The starting design was a 72-residue minibinder modelled against a response regulatory domain-containing protein from Actinomycetes.

Target sequence: MPGAFGGDPVRLLLVEDHPMVSIALRAAFELVEDIDLVATVGTVAATLATASELRPQVILLDRRLPDGDGIDAIPRLRGVCPESRVLVFTGYATRAMTDRVMAVGGAGLVLKDGMFEDLAAVIRRVAAGQDCFDTTLGH

Starting design: MSDKLREIIAELRGEVGKDADAVGTGLARAMKKRLDDLLDELLAAADDEAKQDEVMDDIDDVVFAWEDEFHN

Computed backbone of the complex, before any changes:
């Protein structure tokens, strides 16, 4: 169903350096009409440039990137695109990691091992202005 | 099913093949087979949205398991 979801879709930037995961998520987001994946990038440097240019509402940010820890990039992302909300996307999380994301102004953290519909729901909530640090959403 | 999604499916199939060849194990070949079968199911689901969602969840599960096994 093309993008007729009662309002503008959420503009999402995906930051993921592993090609198979990136492509699979691109396929999954094609099935979701209220989320518009505006770009996919694979480095911290590209994230900063693309966020500045495209001004996404939500940045789904992999923690492990070839040019640095995504969490460490959040203050710079907030500087170049303060309207974007950063949702960290990681294979595992600790309480310390969650606390760190909160402290640097991230909007949430979600685990990669959850169902796609749970990820989509978190993206919608983050786009609506909610902070989402309940990692059980990523079961 | 959109032409864009068909192109992404073809791209994923190609990436799986490359990664399985690079890993070169029986486990990688078995997981590749699983993914290829799921991609065929996704294409066969065509305009059935409930089936597409179900198969896509299975695809994502296998892709994330692949990453854990071979890239973490």
């Amino acid at each position: 169903m093309p993008g007729a979801f009662g309002g503008d879709p959420v503009r999402l930037l995906l930051v993921e350096d592993h090609p198979m995961v990136s492509i699979a998520l691109r396929a999954a987001f094609e099935l979701v009409e209220d989320i518009d994946l505006v770009a996919t990038v694979g480095t911290v440097a590209a994230t900063l440039a693309t966020a500045s240019e495209l001004r996404p509402q939500v940045i789904l940010l992999d923690r492990r990137l070839p040019d640095g820890d995504g969490i460490d990039a959040i203050p710079r992302l907030r500087g170049v695109c303060p309207e974007s909300r950063v949702l960290v996307f990681t294979g595992y999380a600790t309480r310390a990691m969650t606390d760190r994301v909160m402290a640097v102004g991230g909007a949430g953290l979600v685990l990669k091992d959850g169902m796609f519909e749970d990820l989509a729901a978190v993206i919608r909530r983050v786009a609506a202005g909610q902070d989402c640090f309940d990692t059980t959403l990523g079961h | 099913m959109s032409d864009k999604l068909r192109e992404i499916i073809a791209e994923l199939r190609g990436e799986v093949g490359k990664d399985a060849d690079a890993v070169g194990t029986g486990l990688a070949r078995a997981m590749k087979k699983r993914l290829d079968d799921l991609l065929d199911e996704l294409l066969a689901a065509a305009d059935d949205e409930a089936k597409q969602d179900e198969v896509m969840d299975d695809i994502d599960d296998v892709v994330f398991a692949w990453e854990d096994e071979f890239h973490n």

The binder rested its first and third helices on the target helix running from P19 to L31. On helix 1, the binder's L5, I8, L12 and V16 covered a nonpolar strip formed by the target's M20, I23, A24 and A27, while K4 and E11 made salt bridges beside it. Helix 3 extended the interface to the target's V21, L31, F89, K112 and M115. All structures and effects on binding described here were computed rather than measured, and may not hold in reality. Each variant was compared with the parent sequence, meaning the best design up to that point.

## Variant 1: F64L

The binder's F64, on helix 3, lay against the target's V21, F89 and K112. Changing it to leucine reduced predicted binding, so F64 stayed. L64 still touched V21 and K112 but no longer reached F89, which suggests that the larger aromatic ring filled this patch better.

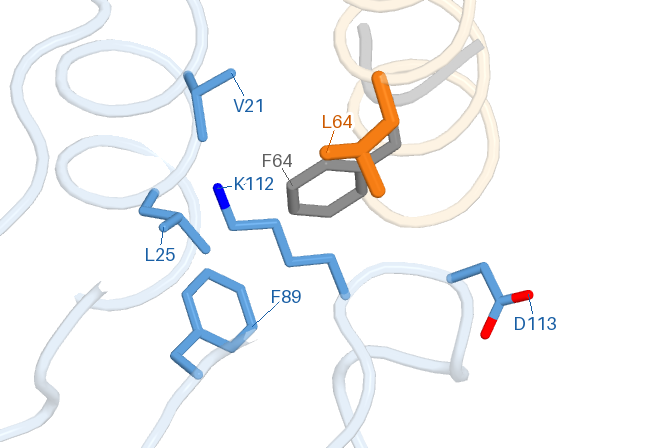
F64L, with the old side chain in gray, the new one in orange, and target residues including V21, F89 and K112 in blue. In every panel, a dashed line is a polar contact in that particular model; the text follows the consensus of the predictions, so the two can differ.

## Variant 2: D57Q

D57Q put a longer, neutral amide in place of a helix 3 aspartate that touched the target's M115. The variant was predicted to bind much more tightly and became the parent sequence. Q57 kept the M115 contact and added a hydrogen bond to the backbone of the target's F116. The extra reach probably allowed that bond, and removing a negative charge near the target's E117 may also have helped.

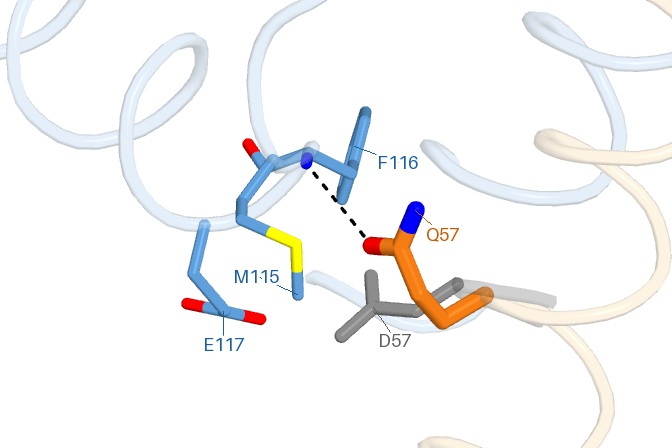
D57Q beside the target's M115, F116 and E117.

## Variant 3: E67K

E67K reversed the charge of a helix 3 glutamate that lay against the target's H18 and V21. Computed binding went down sharply, and the change was dropped. The variant could not be placed reliably on the target, so its contacts were unknown. Repulsion from the target's K112, which had paired with E67 in the starting model, is one possible cause.

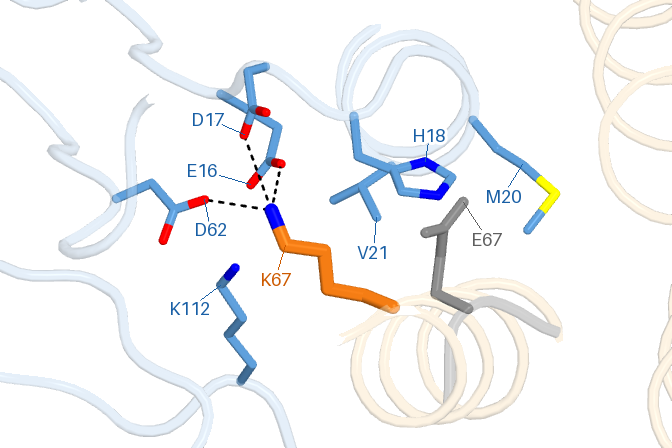
E67K among target residues including H18, V21 and K112.

## Variant 4: E67R

The same glutamate, next to the target's H18 and V21, was changed to arginine. This variant ranked far lower than the parent sequence and also gave no dependable binding arrangement. Lysine and arginine differ in shape but share a positive charge, so charge was the likelier problem. E67 was retained.

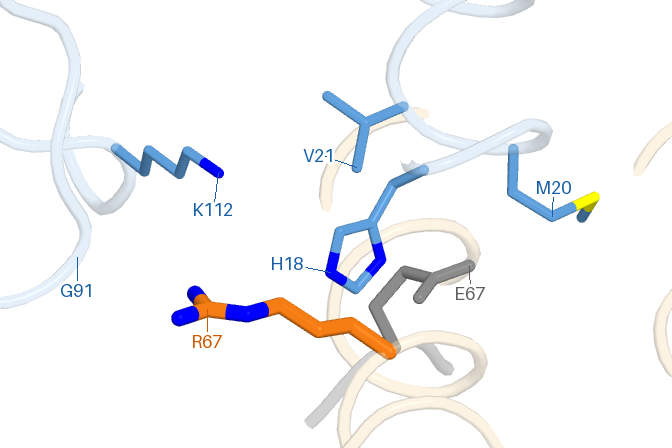
E67R with the target's H18, M20, V21 and K112.

## Variant 5: E11D

On helix 1, E11 touched the target's I23 and formed a salt bridge with its R26. E11D kept the charge while shortening the side chain by one carbon. Predicted binding was greatly reduced, and E11 stayed. The binder's placement became uncertain, but aspartate may have been too short to lie across I23 and still meet R26.

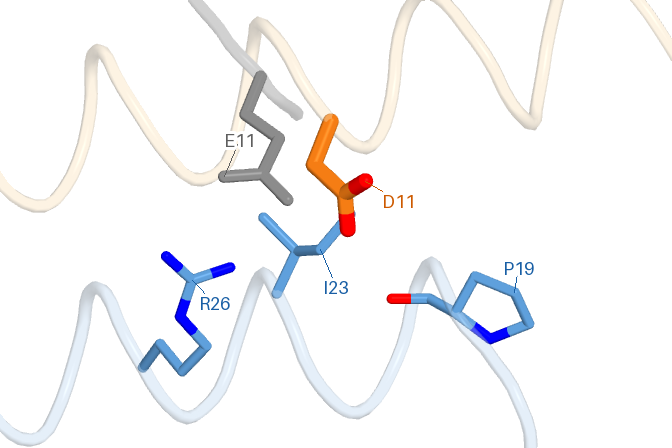
E11D, laid onto the pose of the parent sequence, near the target's P19, I23 and R26.

## Variant 6: Q57E

Q57E placed an acid of similar shape where glutamine contacted the target's M115 and bonded to the F116 backbone. It was predicted to weaken binding and was not kept. E57 actually made more contacts, touching M115 and F116 and hydrogen bonding to the backbone of F116 and E117, while the binder's L5 gained contact with the target's L31. However, its negative charge sat close to that of E117, and repulsion plausibly outweighed the additions.

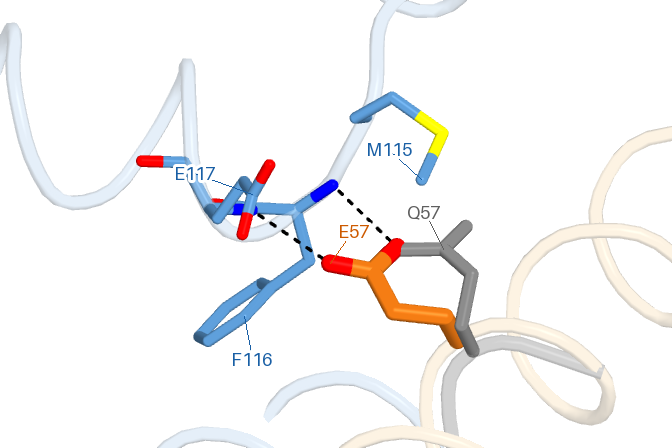
Q57E next to the target's M115, F116 and E117.

## Variant 7: Q57F

Phenylalanine next replaced the glutamine facing the target's M115 and F116 backbone. The variant ranked lower, leaving Q57 in place. F57 still leaned on M115, but its ring could not supply the hydrogen bond. Of the residues tried here, only glutamine bonded to the backbone without bringing a negative charge, which may explain its advantage.

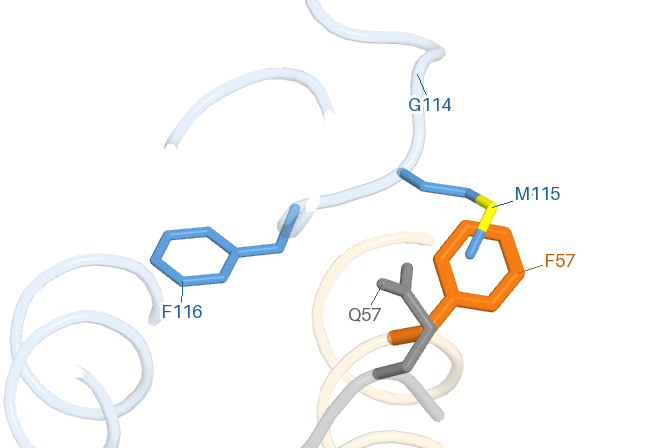
Q57F alongside the target's G114, M115 and F116.

## Variant 8: E11Q

E11Q preserved the length but removed the charge of the glutamate that met the target's I23 and R26. Computed binding fell steeply, and the change was discarded. Q11 still touched I23, but the salt bridge to R26 became a hydrogen bond, and the binder's I8 lost contact with the target's E30. Together with E11D, this suggests that the position needed both reach and negative charge.

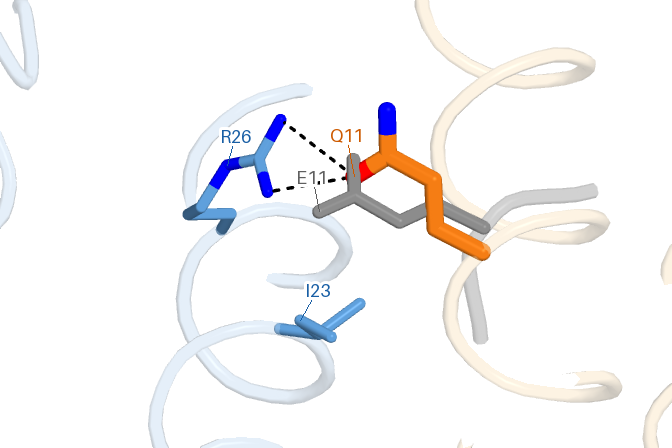
E11Q with the target's I23 and R26.

## Variant 9: I8Y

The binder's I8, on helix 1, nestled against the target's R26, A27 and E30. With tyrosine there, the design was predicted to bind far more weakly, so I8 remained. No trustworthy model of the complex emerged. Helices can approach closely over a small residue such as A27, and there was probably too little room for a bulky ring.

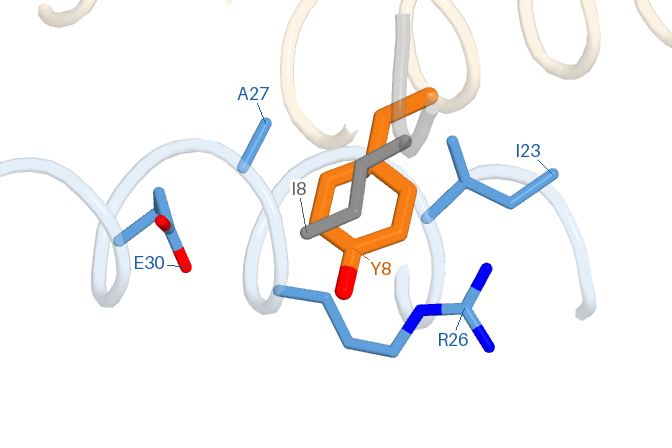
I8Y near the target's I23, R26, A27 and E30.

## Variant 10: K4R

K4R exchanged one positive side chain for another early in helix 1, where lysine formed a salt bridge with the target's E30. Predicted binding was essentially unchanged, and the parent sequence kept K4. Arginine made the same contact and salt bridge, so it apparently offered nothing extra.

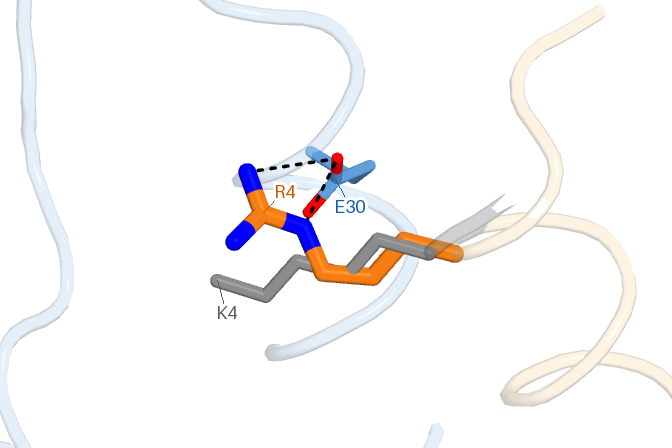
K4R and the target's E30.

## Variant 11: D53K

D53K reversed the charge of a helix 3 aspartate that only grazed the target's L31. Predicted binding improved, and the change was carried forward with D57Q. K53 settled against L31, and the binder's M56 gained contact with the target's A24. Lysine's long hydrocarbon stem probably suited the leucine, and its charge may have been more welcome near the target's E117, which D53 had approached in the starting model.

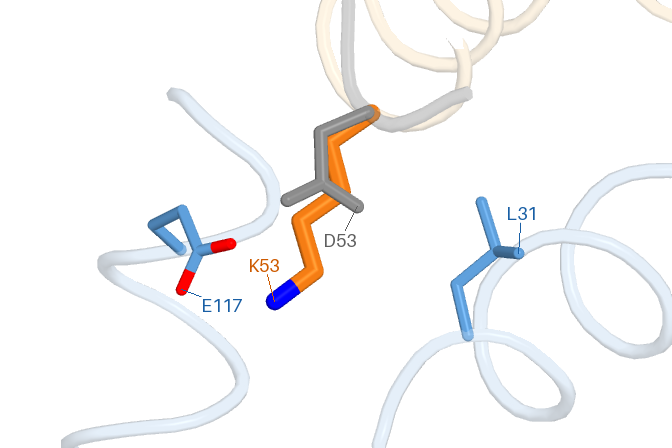
D53K with the target's L31 and E117.

## Variant 12: K4H

Histidine was substituted for the lysine paired with the target's E30. The variant ranked about level with the parent sequence and was not adopted. H4 stayed against E30, with a hydrogen bond in place of the salt bridge. Unlike position 11, this site seemed to accept either kind of polar interaction.

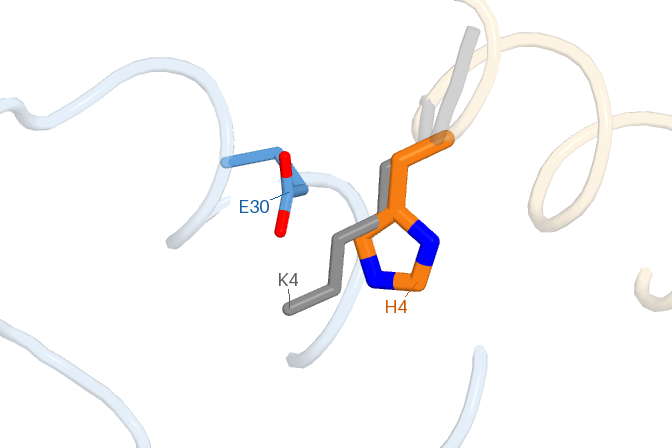
K4H beside the target's E30.

## Variant 13: D19E

D19E lengthened an acidic side chain on helix 1 that touched the target's M20. Computed binding went up, and the change joined the parent sequence. E19 kept the M20 contact and formed a hydrogen bond with the target's H18, probably thanks to its added length. The gain came even though the binder's E67 now lay near the target's similarly charged D62.

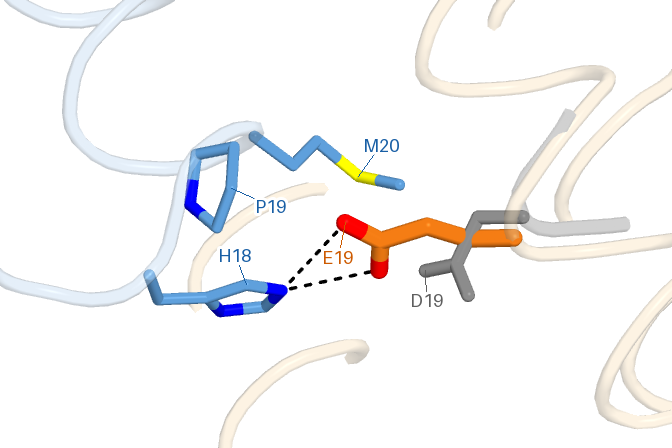
D19E near the target's H18, P19 and M20.

## Variant 14: D60L

On helix 3, D60 made only glancing contact with the target's A24, A28 and F116. Changing it to leucine was predicted to strengthen binding, and this variant became the parent sequence. L60 fitted against the target's A24, L25 and F116. Elsewhere, the binder's E19 gained a hydrogen bond to the target's M20 backbone, while its I8 lost touch with the target's I23. Burying a charge among nonpolar groups is costly, so leucine was likely the better match for this patch.

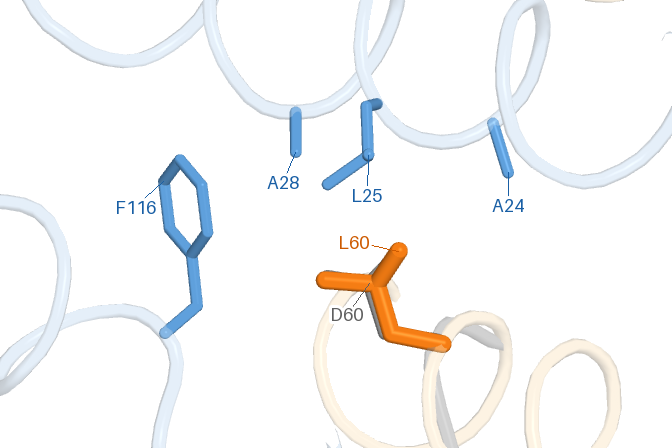
D60L among the target's A24, L25, A28 and F116.

## Variant 15: E15H

E15H replaced a helix 1 glutamate lying across the target's P19, M20 and I23. Computed binding held roughly steady, and E15 was kept. H15 touched P19 and I23 but not M20. The binder's E19 also lost its bond to the M20 backbone, while its I8 regained contact with I23, so the gains and losses may have cancelled.

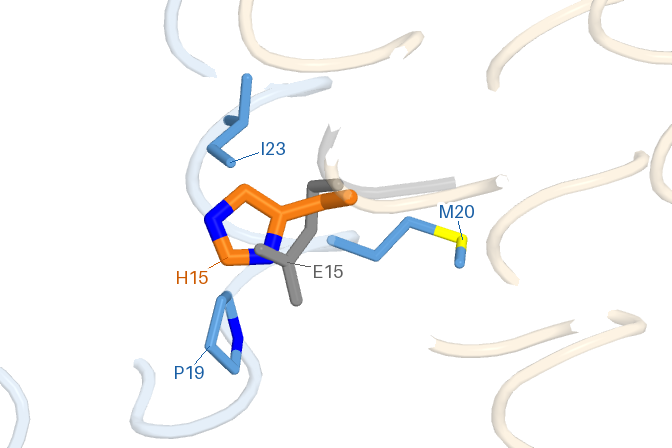
E15H with the target's P19, M20 and I23.

## Variant 16: L5H

L5H put a polar ring on helix 1 where leucine touched the target's A27 and E30. It made little difference to predicted binding, and L5 stayed. H5 hydrogen bonded to the A27 backbone and lay against the target's E30 and L31, perhaps making up for the loss of leucine's nonpolar contact.

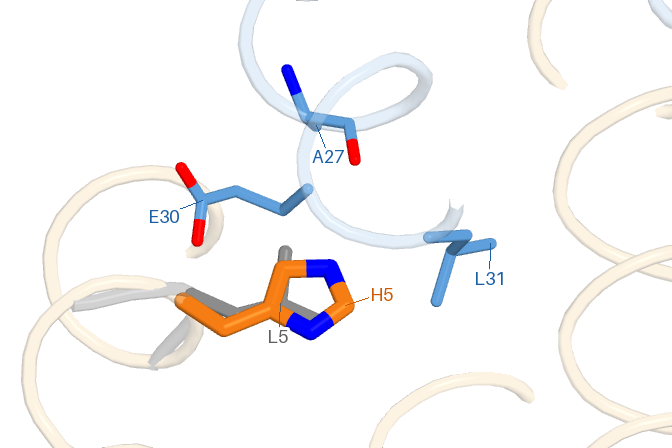
L5H next to the target's A27, E30 and L31.

## The best design

The best design combined D19E/D53K/D57Q/D60L. It ranked far higher than the starting design, and its interface was predicted with confidence.

Final sequence: MSDKLREIIAELRGEVGKEADAVGTGLARAMKKRLDDLLDELLAAADDEAKQKEVMQDILDVVFAWEDEFHN

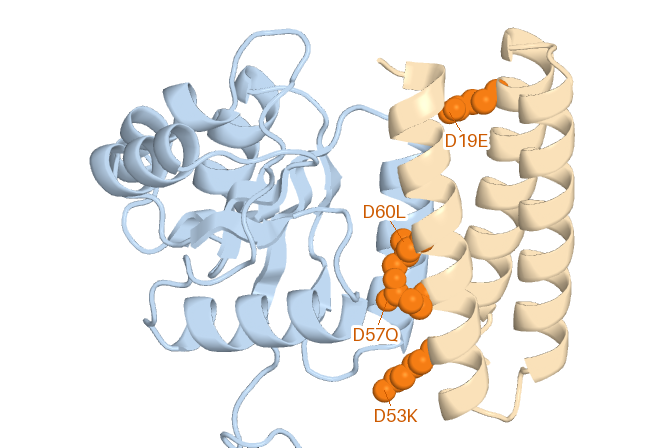
The whole final complex, with the target in pale blue, the binder in pale orange and the side chains of D19E/D53K/D57Q/D60L as orange spheres.

## What this target wants from a binder

The predictions favored a nonpolar core over the target's M20 to L31 stretch. The binder's I8, L60 and F64 each outranked the alternative tried, with leucine facing the target's A24, L25 and F116, and phenylalanine reaching F89. The binder's L12, V16, M56, V63 and W66 completed the modelled core but were never varied.

Around that core, the predictions favored long polar side chains: glutamate at binder position 11 for the target's R26, glutamate at 19 for H18, lysine at 53 against L31, and neutral glutamine at 57 for the F116 backbone. Positions 4, 5 and 15 tolerated the changes tried.

The largest predicted penalties argued against a positive charge at 67, a bulky ring at 8, a shorter or uncharged residue at 11, and aspartate at 57. Smaller ones argued against glutamate or phenylalanine at 57, leucine at 64, and aspartate at 19, 53 or 60.